# Shaping a minibinder for an Enterobacteriaceae acetyltransferase

The site on this acetyltransferase from Enterobacteriaceae poses a mixed chemical problem. Hydrophobic side chains lie among loops rich in acidic and basic residues, so a binder must cover nonpolar surface while accommodating charges of both signs. All structures and binding changes described here are computed, and none was confirmed by measurement.

Target sequence: MLNQSEILAVQGLTHEHAQILQIYDRATVNHSRIVHQVQLYGDATITHAFIEHRAEVFDFALIEGNKDNNVWICDCAKVYGHARVIAGTEEDAIPTLRYSSQVAEHALIEGNCVLKHHVLVGGHAEVRGGPILLDDRVLIEGQACIQGEILIEHQVEISGRAAVIAFDGNTIHLRGQK

Starting 63-residue minibinder: MRYLSSEEEQFFRARRAFKRIKEKFPNAEFVDLRRINGRLWFFFSRDGVVYAVNADGYVVRIS

The two are predicted to dock like this:
């Protein structure tokens, strides 16, 4: 169910183009700020998110922020398939998808996870931060489990049933070829 | 971990500042996030009045 009045009310406090409204199909948007050339369609469900630029959310994707932590999706990031991006209740438990990052298939992103350049999380992977930072040609798929305080960057692939789990007090840094 | 850009750090800091405002004024509601002169501002409404808060905790009345 579209919540057009909430979107327009929020947009009425900016000087942005309100006429470029890109919510189609059966996409449901609640308590969210959608600006620029964002496209929300398919059967996607978006709650408590700030989505900007040319980001897309579609298929059966679930974006679930809360009143304290809005999910942030911007640049040309995409969330699709049956992917789930879920904010936590802790401070800074805000998933942040930027640049060319993608979350697809049946992947889960939960909590303080920041995805930046050329990142794809797919399959049935679970990424629970954190904080977690994924940047620069990172592919996570299969049934990979990524949890804890972790930095993964520069041409890294994680798949199969791989587990990258940082325990309390430790930070894992996986760095491939820059 | 300090691999976030300045904008990303400002986002988290301004969000924390807004959360502290909501703790004092539970009826404050998020309205918008805007980039003004290189700073991120969380716009919120309270009792029909719009304010904005930045990463340094400065609050400005907008309306």
């Amino acid at each position: 169910m579209l919540n057009q009045s909430e979107i327009l009310a929020v947009q009425g406090l900016t000087h942005e183009h309100a006429q470029i409204l890109q919510i189609y199909d059966r996409a449901t948007v609640n308590h969210s700020r959608i600006v620029h050339q964002v496209q929300l369609y398919g059967d996607a469900t978006i709650t408590h998110a700030f989505i900007e630029h040319r980001a897309e959310v579609f298929d059966f994707a679930l974006i679930e922020g809360n009143k304290d932590n809005n999910v942030w999706i911007c640049d040309c990031a995409k969330v699709y398939g049956h992917a789930r991006v879920i904010a936590g209740t802790e401070e800074d438990a805000i998933p942040t998808l930027r640049y060319s990052s993608q979350v697809a298939e049946h992947a889960l992103i939960e909590g303080n996870c920041v995805l930046k350049h050329h990142v794809l999380v797919g399959g049935h992977a679970e990424v629970r931060g954190g904080p977690i930072l994924l940047d620069d040609r990172v592919l996570i798929e299969g049934q990979a489990c990524i949890q804890g305080e972790i930095l993964i960057e520069h041409q890294v692939e994680i798949s199969g049933r791989a587990a990258v789990i940082a325990f309390d007090g430790n930070t894992i840094h996986l760095r491939g070829q820059k | 971990m300090r691999y976030l850009s300045s904008e990303e750090e400002q986002f988290f800091r301004a969000r924390r500042a807004f959360k502290r405002i909501k703790e004092k004024f539970p009826n404050a509601e998020f309205v918008d996030l805007r980039r003004i002169n290189g700073r991120l501002w969380f716009f919120f409404s309270r009792d029909g009045v719009v304010y904005a808060v930045n990463a340094d905790g400065y609050v400005v009345r907008i309306s």

Each variant makes one edit to the best design so far, initially the starting design.

## Tyr3Lys

Binder Tyr3, in the N-terminal loop, rests against target Leu133 and Leu151. In the Tyr3Lys variant, the predicted hold on the target is much weaker. No reliable binding pose emerges, probably because a flexible, charged lysine covers these leucines poorly compared with an aromatic ring.

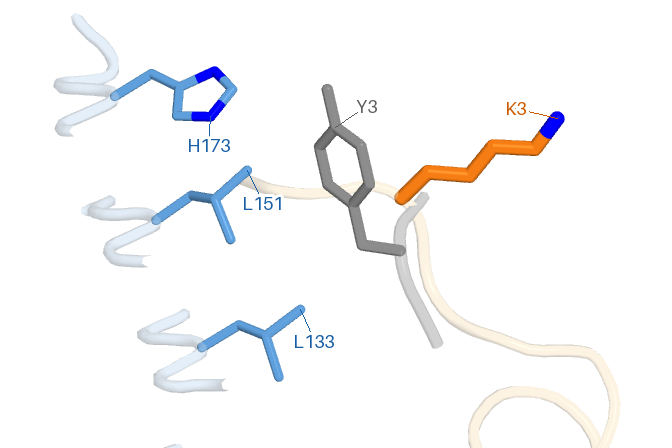
Tyr3Lys near target Leu133, Leu151 and His173, with the old side chain gray, the new one orange and target residues blue. Dashes in these pictures mark polar contacts in a single prediction; the text follows the consensus of the predictions, so the two can differ.

## Ser5Asp

Binder Ser5, in the same loop, only grazes target Arg98 and Lys116. The computed effect of Ser5Asp on binding is neutral, and serine stays. Aspartate forms a salt bridge with Arg98 and a hydrogen bond to target Tyr99, while binder Arg15 loses its packing against target Asp68. The new bonds may only repay the cost of shedding water.

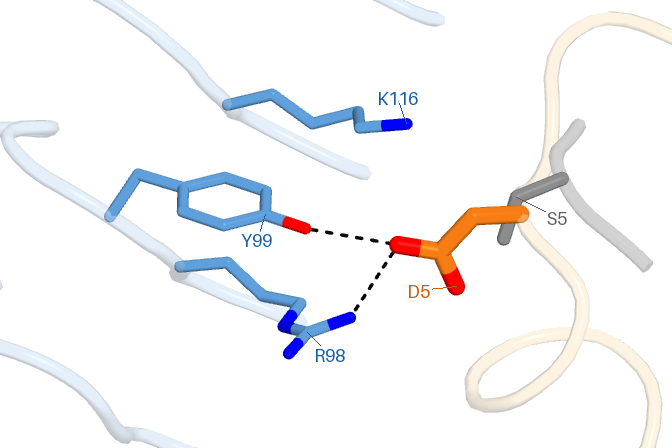
Ser5Asp with target Arg98, Tyr99 and Lys116.

## Leu33Gln

Binder Leu33, on the first strand, lies against target Phe50. Per the model, Leu33Gln probably impairs recognition severely. The complex cannot be placed with confidence. Glutamine is similar in size, which suggests that the phenyl ring needs a nonpolar partner.

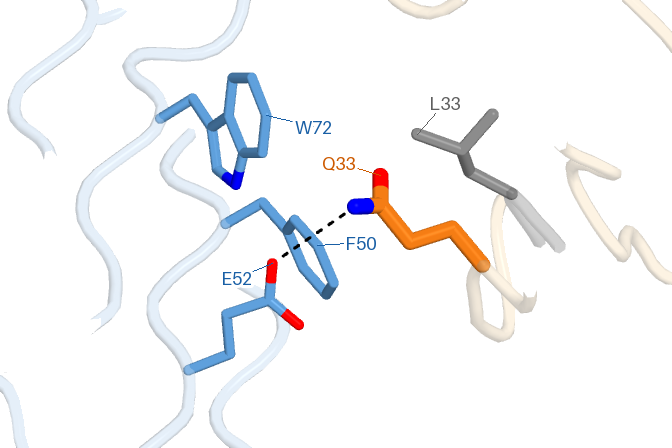
Leu33Gln with target Phe50, Glu52 and Trp72.

## Arg34Ile

Binder Arg34, next along the strand, hydrogen-bonds to the backbone of target Leu13. If Arg34Ile goes ahead, the best design so far is expected to remain much the better binder. The variant has no dependable pose. A branched, nonpolar side chain may sit badly beside the polar groups of this target loop.

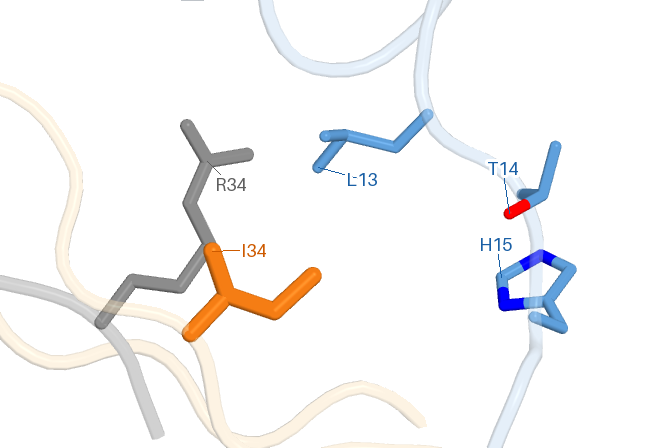
Arg34Ile with target Leu13, Thr14 and His15.

## Ser5Arg

This edit puts a long, positive side chain where binder Ser5 brushes target Arg98 and Lys116. Against the best design so far, the modelled hold is far looser. No convincing complex forms, plausibly because arginine crowds and repels those basic residues.

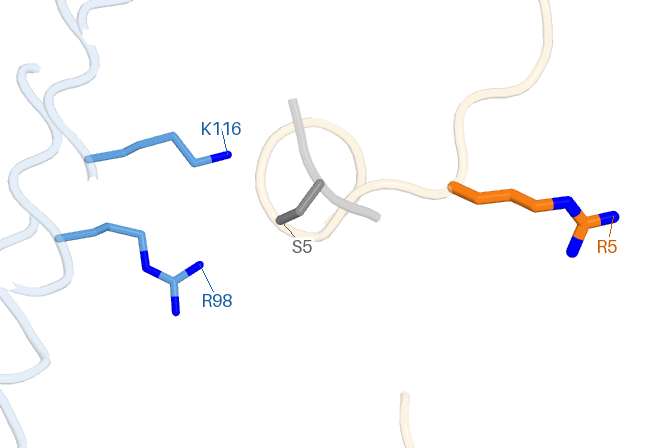
Ser5Arg with target Arg98 and Lys116.

## Glu8His

Binder Glu8, on the helix, nestles against target Arg98 and Lys116 and forms salt bridges with both. In the Glu8His variant, predicted binding is much weaker. Its placement is uncertain, and the likely reason is that a mostly neutral histidine cannot balance this positive patch.

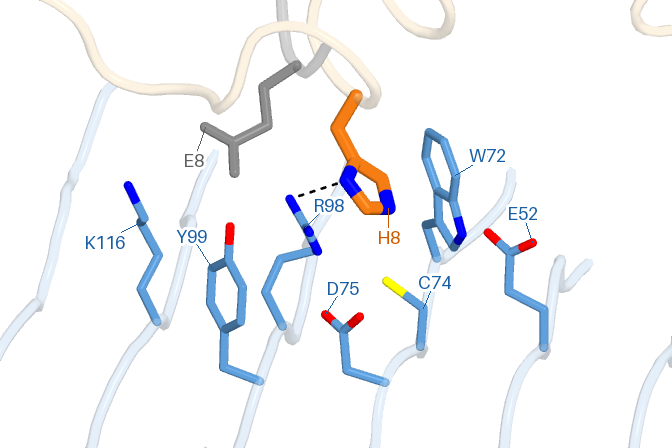
Glu8His with nearby target residues, including Trp72, Arg98, Tyr99 and Lys116.

## Arg34Gln

Here glutamine replaces binder Arg34, the hydrogen-bond donor to the backbone of target Leu13. The predicted effect is neutral, and the edit is not kept. Gln34 makes no lasting target contact, and binder Arg15 loses its hydrogen bond to the backbone of target Lys67. The Leu13 bond thus looks dispensable, so isoleucine's penalty more likely reflects its shape or nonpolar character.

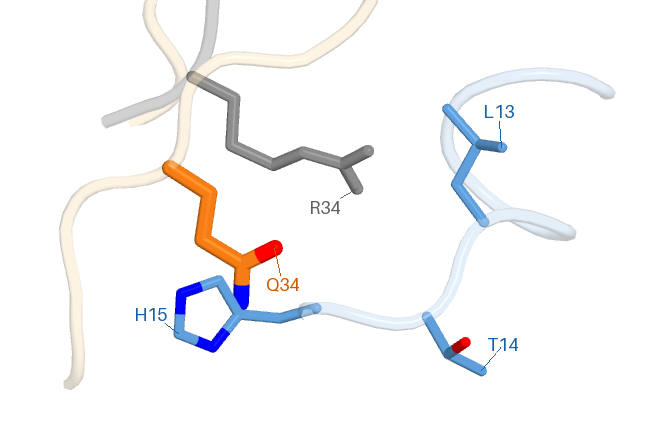
Arg34Gln with target Leu13, Thr14 and His15.

## Phe12Met

Binder Phe12 projects from the helix onto target Asp92, Ile94 and Val114. Per the model, Phe12Met probably damages recognition badly. No trustworthy pose is found. Methionine is also hydrophobic, so the flat, rigid shape of the ring seems to matter.

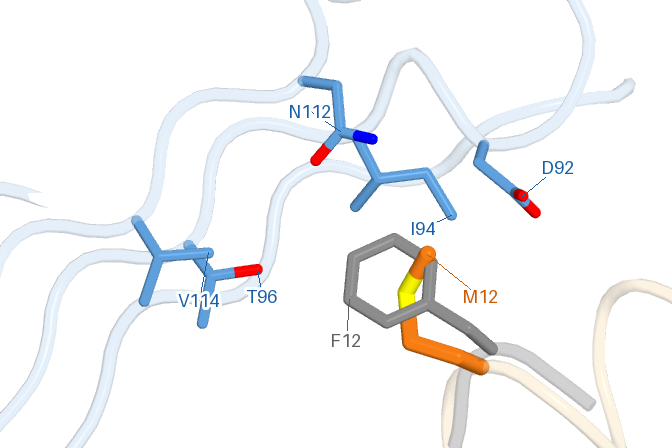
Phe12Met with target Asp92, Ile94, Thr96, Asn112 and Val114.

## Arg16Lys

One helical turn along, binder Arg16 lies against target Glu91 and Asp92, forming salt bridges with both. With Arg16Lys, the best design so far is predicted to stay well ahead. The variant finds no secure pose despite keeping the charge. Arginine's longer reach and broad guanidinium group probably engage these carboxylates in a way lysine cannot.

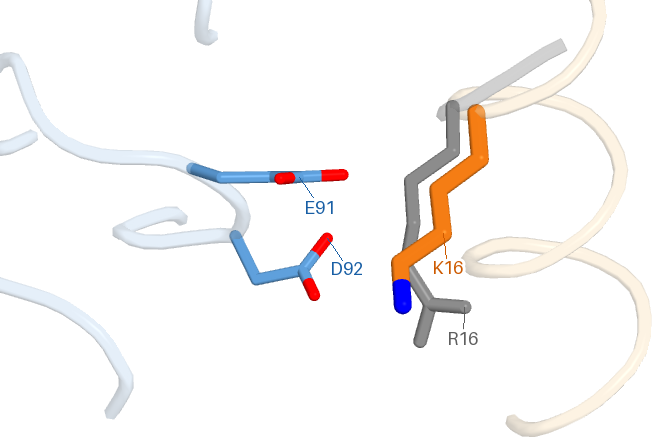
Arg16Lys with target Glu91 and Asp92.

## Glu8Gln

Glutamine preserves the shape of binder Glu8 but removes the charge that pairs with target Arg98 and Lys116. The variant's computed hold is far looser, and its pose is unresolved. Together with the histidine result, this points to negative charge as the requirement.

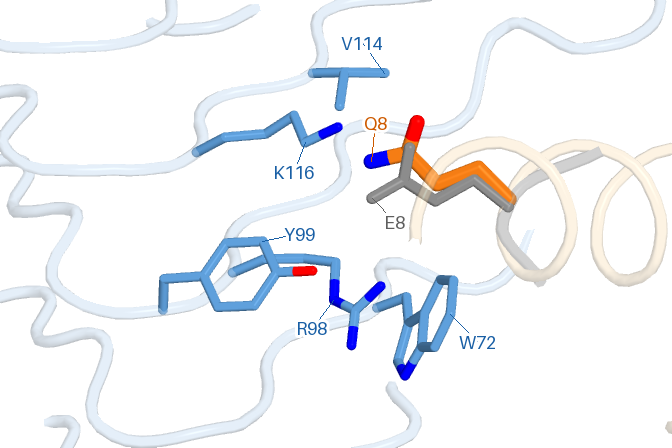
Glu8Gln with target Trp72, Arg98, Tyr99, Val114 and Lys116.

## Phe12Tyr

This edit adds a hydroxyl to binder Phe12, whose ring meets target Asp92, Ile94 and Val114. In the Phe12Tyr variant, the predicted hold is much weaker. The model settles on no clear arrangement. The hydroxyl may lack room or a bonding partner; with methionine also disfavored, the spot appears closely fitted to phenylalanine.

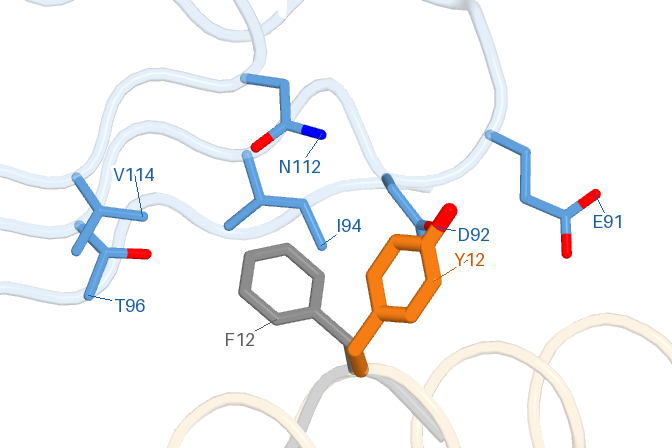
Phe12Tyr with nearby target residues, including Asp92, Ile94 and Val114.

## Leu40Ile

Binder Leu40, on the second strand, has no persistent contact with the target. The modelled effect of Leu40Ile is neutral, so leucine remains. Isoleucine makes no lasting contact either. Binder Arg15 loses its backbone hydrogen bond to target Lys67 and its packing against Asp68, suggesting that these contribute little.

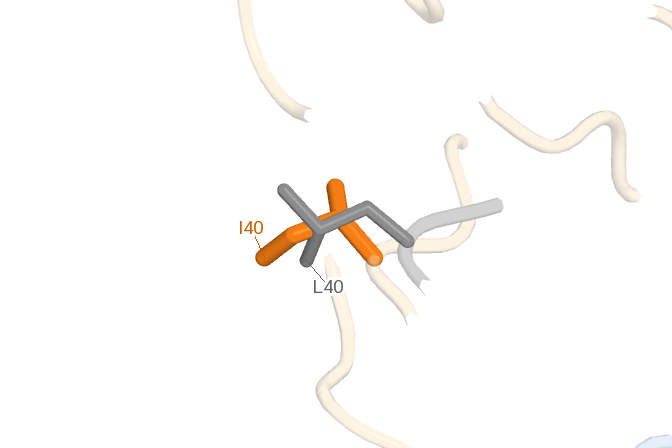
Leu40Ile, with no target residue close enough to draw.

## Lys22Arg

Binder Lys22, late in the helix, hydrogen-bonds to the backbone of target Lys67 and forms a salt bridge with Asp68. Per the model, Lys22Arg probably enhances recognition greatly, and this variant becomes the best design so far.

Arg22 keeps the salt bridge and leans against Lys67 in place of the hydrogen bond. Binder Arg15 trades its Lys67 bond and Asp68 packing for contact with target Asn70, which binder Phe30 also reaches. The larger guanidinium may seat this end of the helix better, though the gain could partly come from the neighboring shifts.

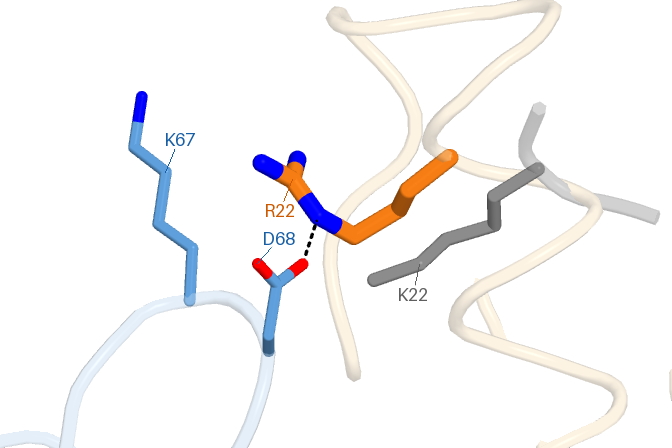
Lys22Arg with target Lys67 and Asp68.

## Ser5Asn

On the design carrying Arg22, asparagine replaces binder Ser5, which lightly touches target Arg98 and Lys116. The best design so far is expected to be roughly matched, and it stays. Asn5 hydrogen-bonds to target Tyr99, and binder Met1 picks up contact with target Glu149. As with aspartate, a small polar residue seems to fit without adding much.

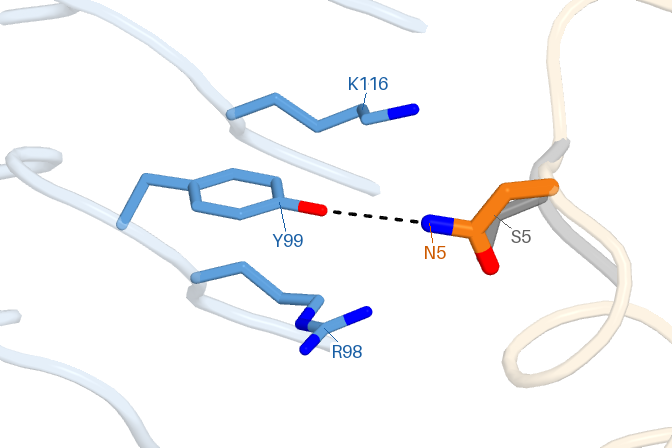
Ser5Asn with target Arg98, Tyr99 and Lys116.

## Glu7Ser

Binder Glu7, early in the helix, forms a salt bridge with target Arg98. Against the best design so far, the Glu7Ser variant's predicted hold is far looser. No credible pose results. Short, uncharged serine presumably cannot replace the bridge, and it may also make the helix less stable.

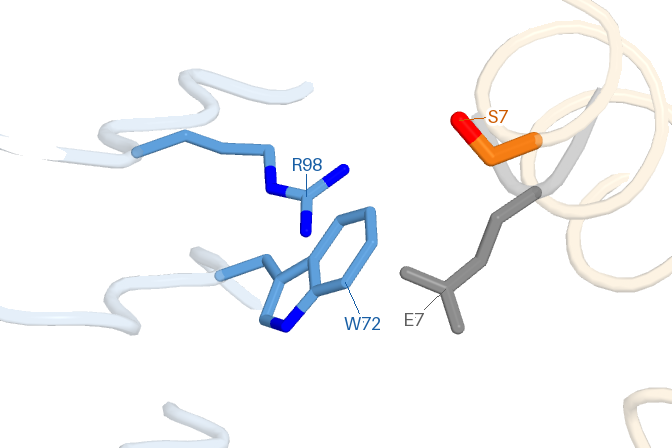
Glu7Ser with target Trp72 and Arg98.

## Met1Ala

In the best design so far, binder Met1 contacts target Pro131 and Leu133. In the Met1Ala variant, the computed hold is essentially unchanged, and methionine is retained. Ala1 just skims target Leu151, while binder Val60 gains contact with target Gln11. A mobile chain end may contribute little even when it touches hydrophobic surface.

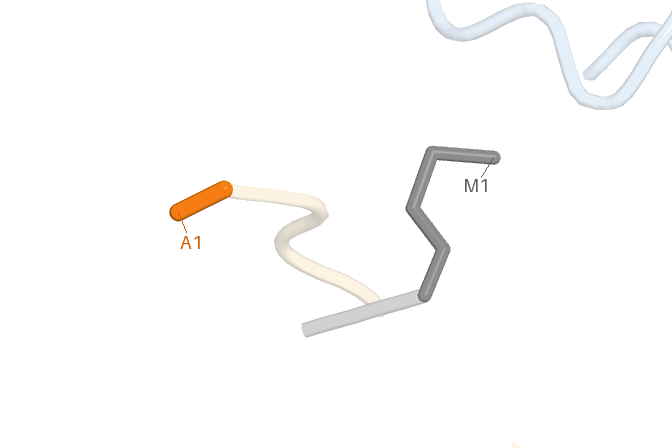
Met1Ala, with no target residue close enough to draw.

## Lys19Arg

Binder Lys19, on the helix between Arg16 and Arg22, makes only glancing contact with target Asp68, Thr89, Glu90 and Glu91. The predicted effect of Lys19Arg is an improvement, and the edit is kept. Arg19 hydrogen-bonds to the backbone of Thr89 and lies along Glu90 and Glu91. Its extra reach likely turns a loose approach to this acidic loop into a settled contact.

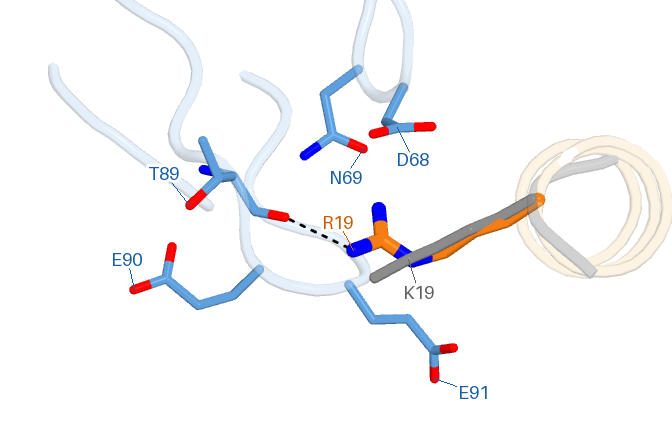
Lys19Arg with target Asp68, Asn69, Thr89, Glu90 and Glu91.

## The Lys19Arg/Lys22Arg design

The best design overall carries Lys19Arg/Lys22Arg. It is predicted to bind far better than the starting design, with a confidently modelled interface.

Final sequence: MRYLSSEEEQFFRARRAFRRIREKFPNAEFVDLRRINGRLWFFFSRDGVVYAVNADGYVVRIS

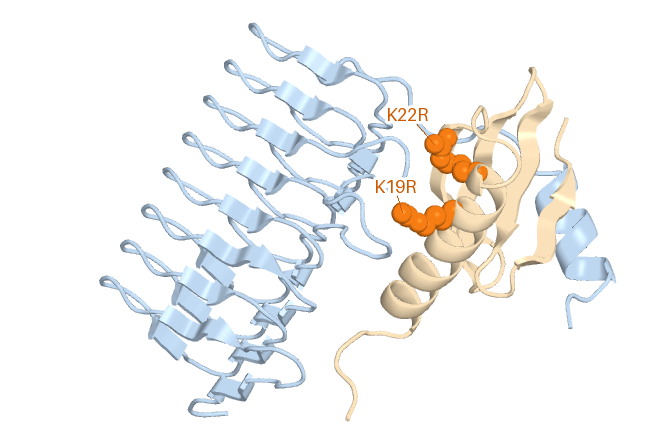
The final complex, with the target pale blue, the binder pale orange and the side chains of Lys19Arg/Lys22Arg as orange spheres.

## What this target wants from a binder

The predictions favor a helix whose charges complement the target. Binder Glu7 and Glu8 supply negative charge to the target's basic patch, Arg98 and Lys116. Further along, arginine is preferred over lysine at binder positions 16, 19 and 22, facing the acidic loops around target Glu91, Asp92 and Asp68.

They also favor well-fitted hydrophobic contacts: binder Tyr3 on target Leu133 and Leu151, Phe12 on Ile94 and Val114, and Leu33 on Phe50. In the final model, binder Phe11 also covers target Trp72 and Ile94, and binder Ile36, Trp41 and Val60 meet target Val10, although no edit tests these.

Binder positions 1, 5, 34 and 40 allow some change without predicted gain. The changes to avoid are removing the negative charge at 7 or 8, placing arginine at 5 or isoleucine at 34, putting lysine at 3 or glutamine at 33, and assuming that a close relative can stand in for Phe12 or Arg16.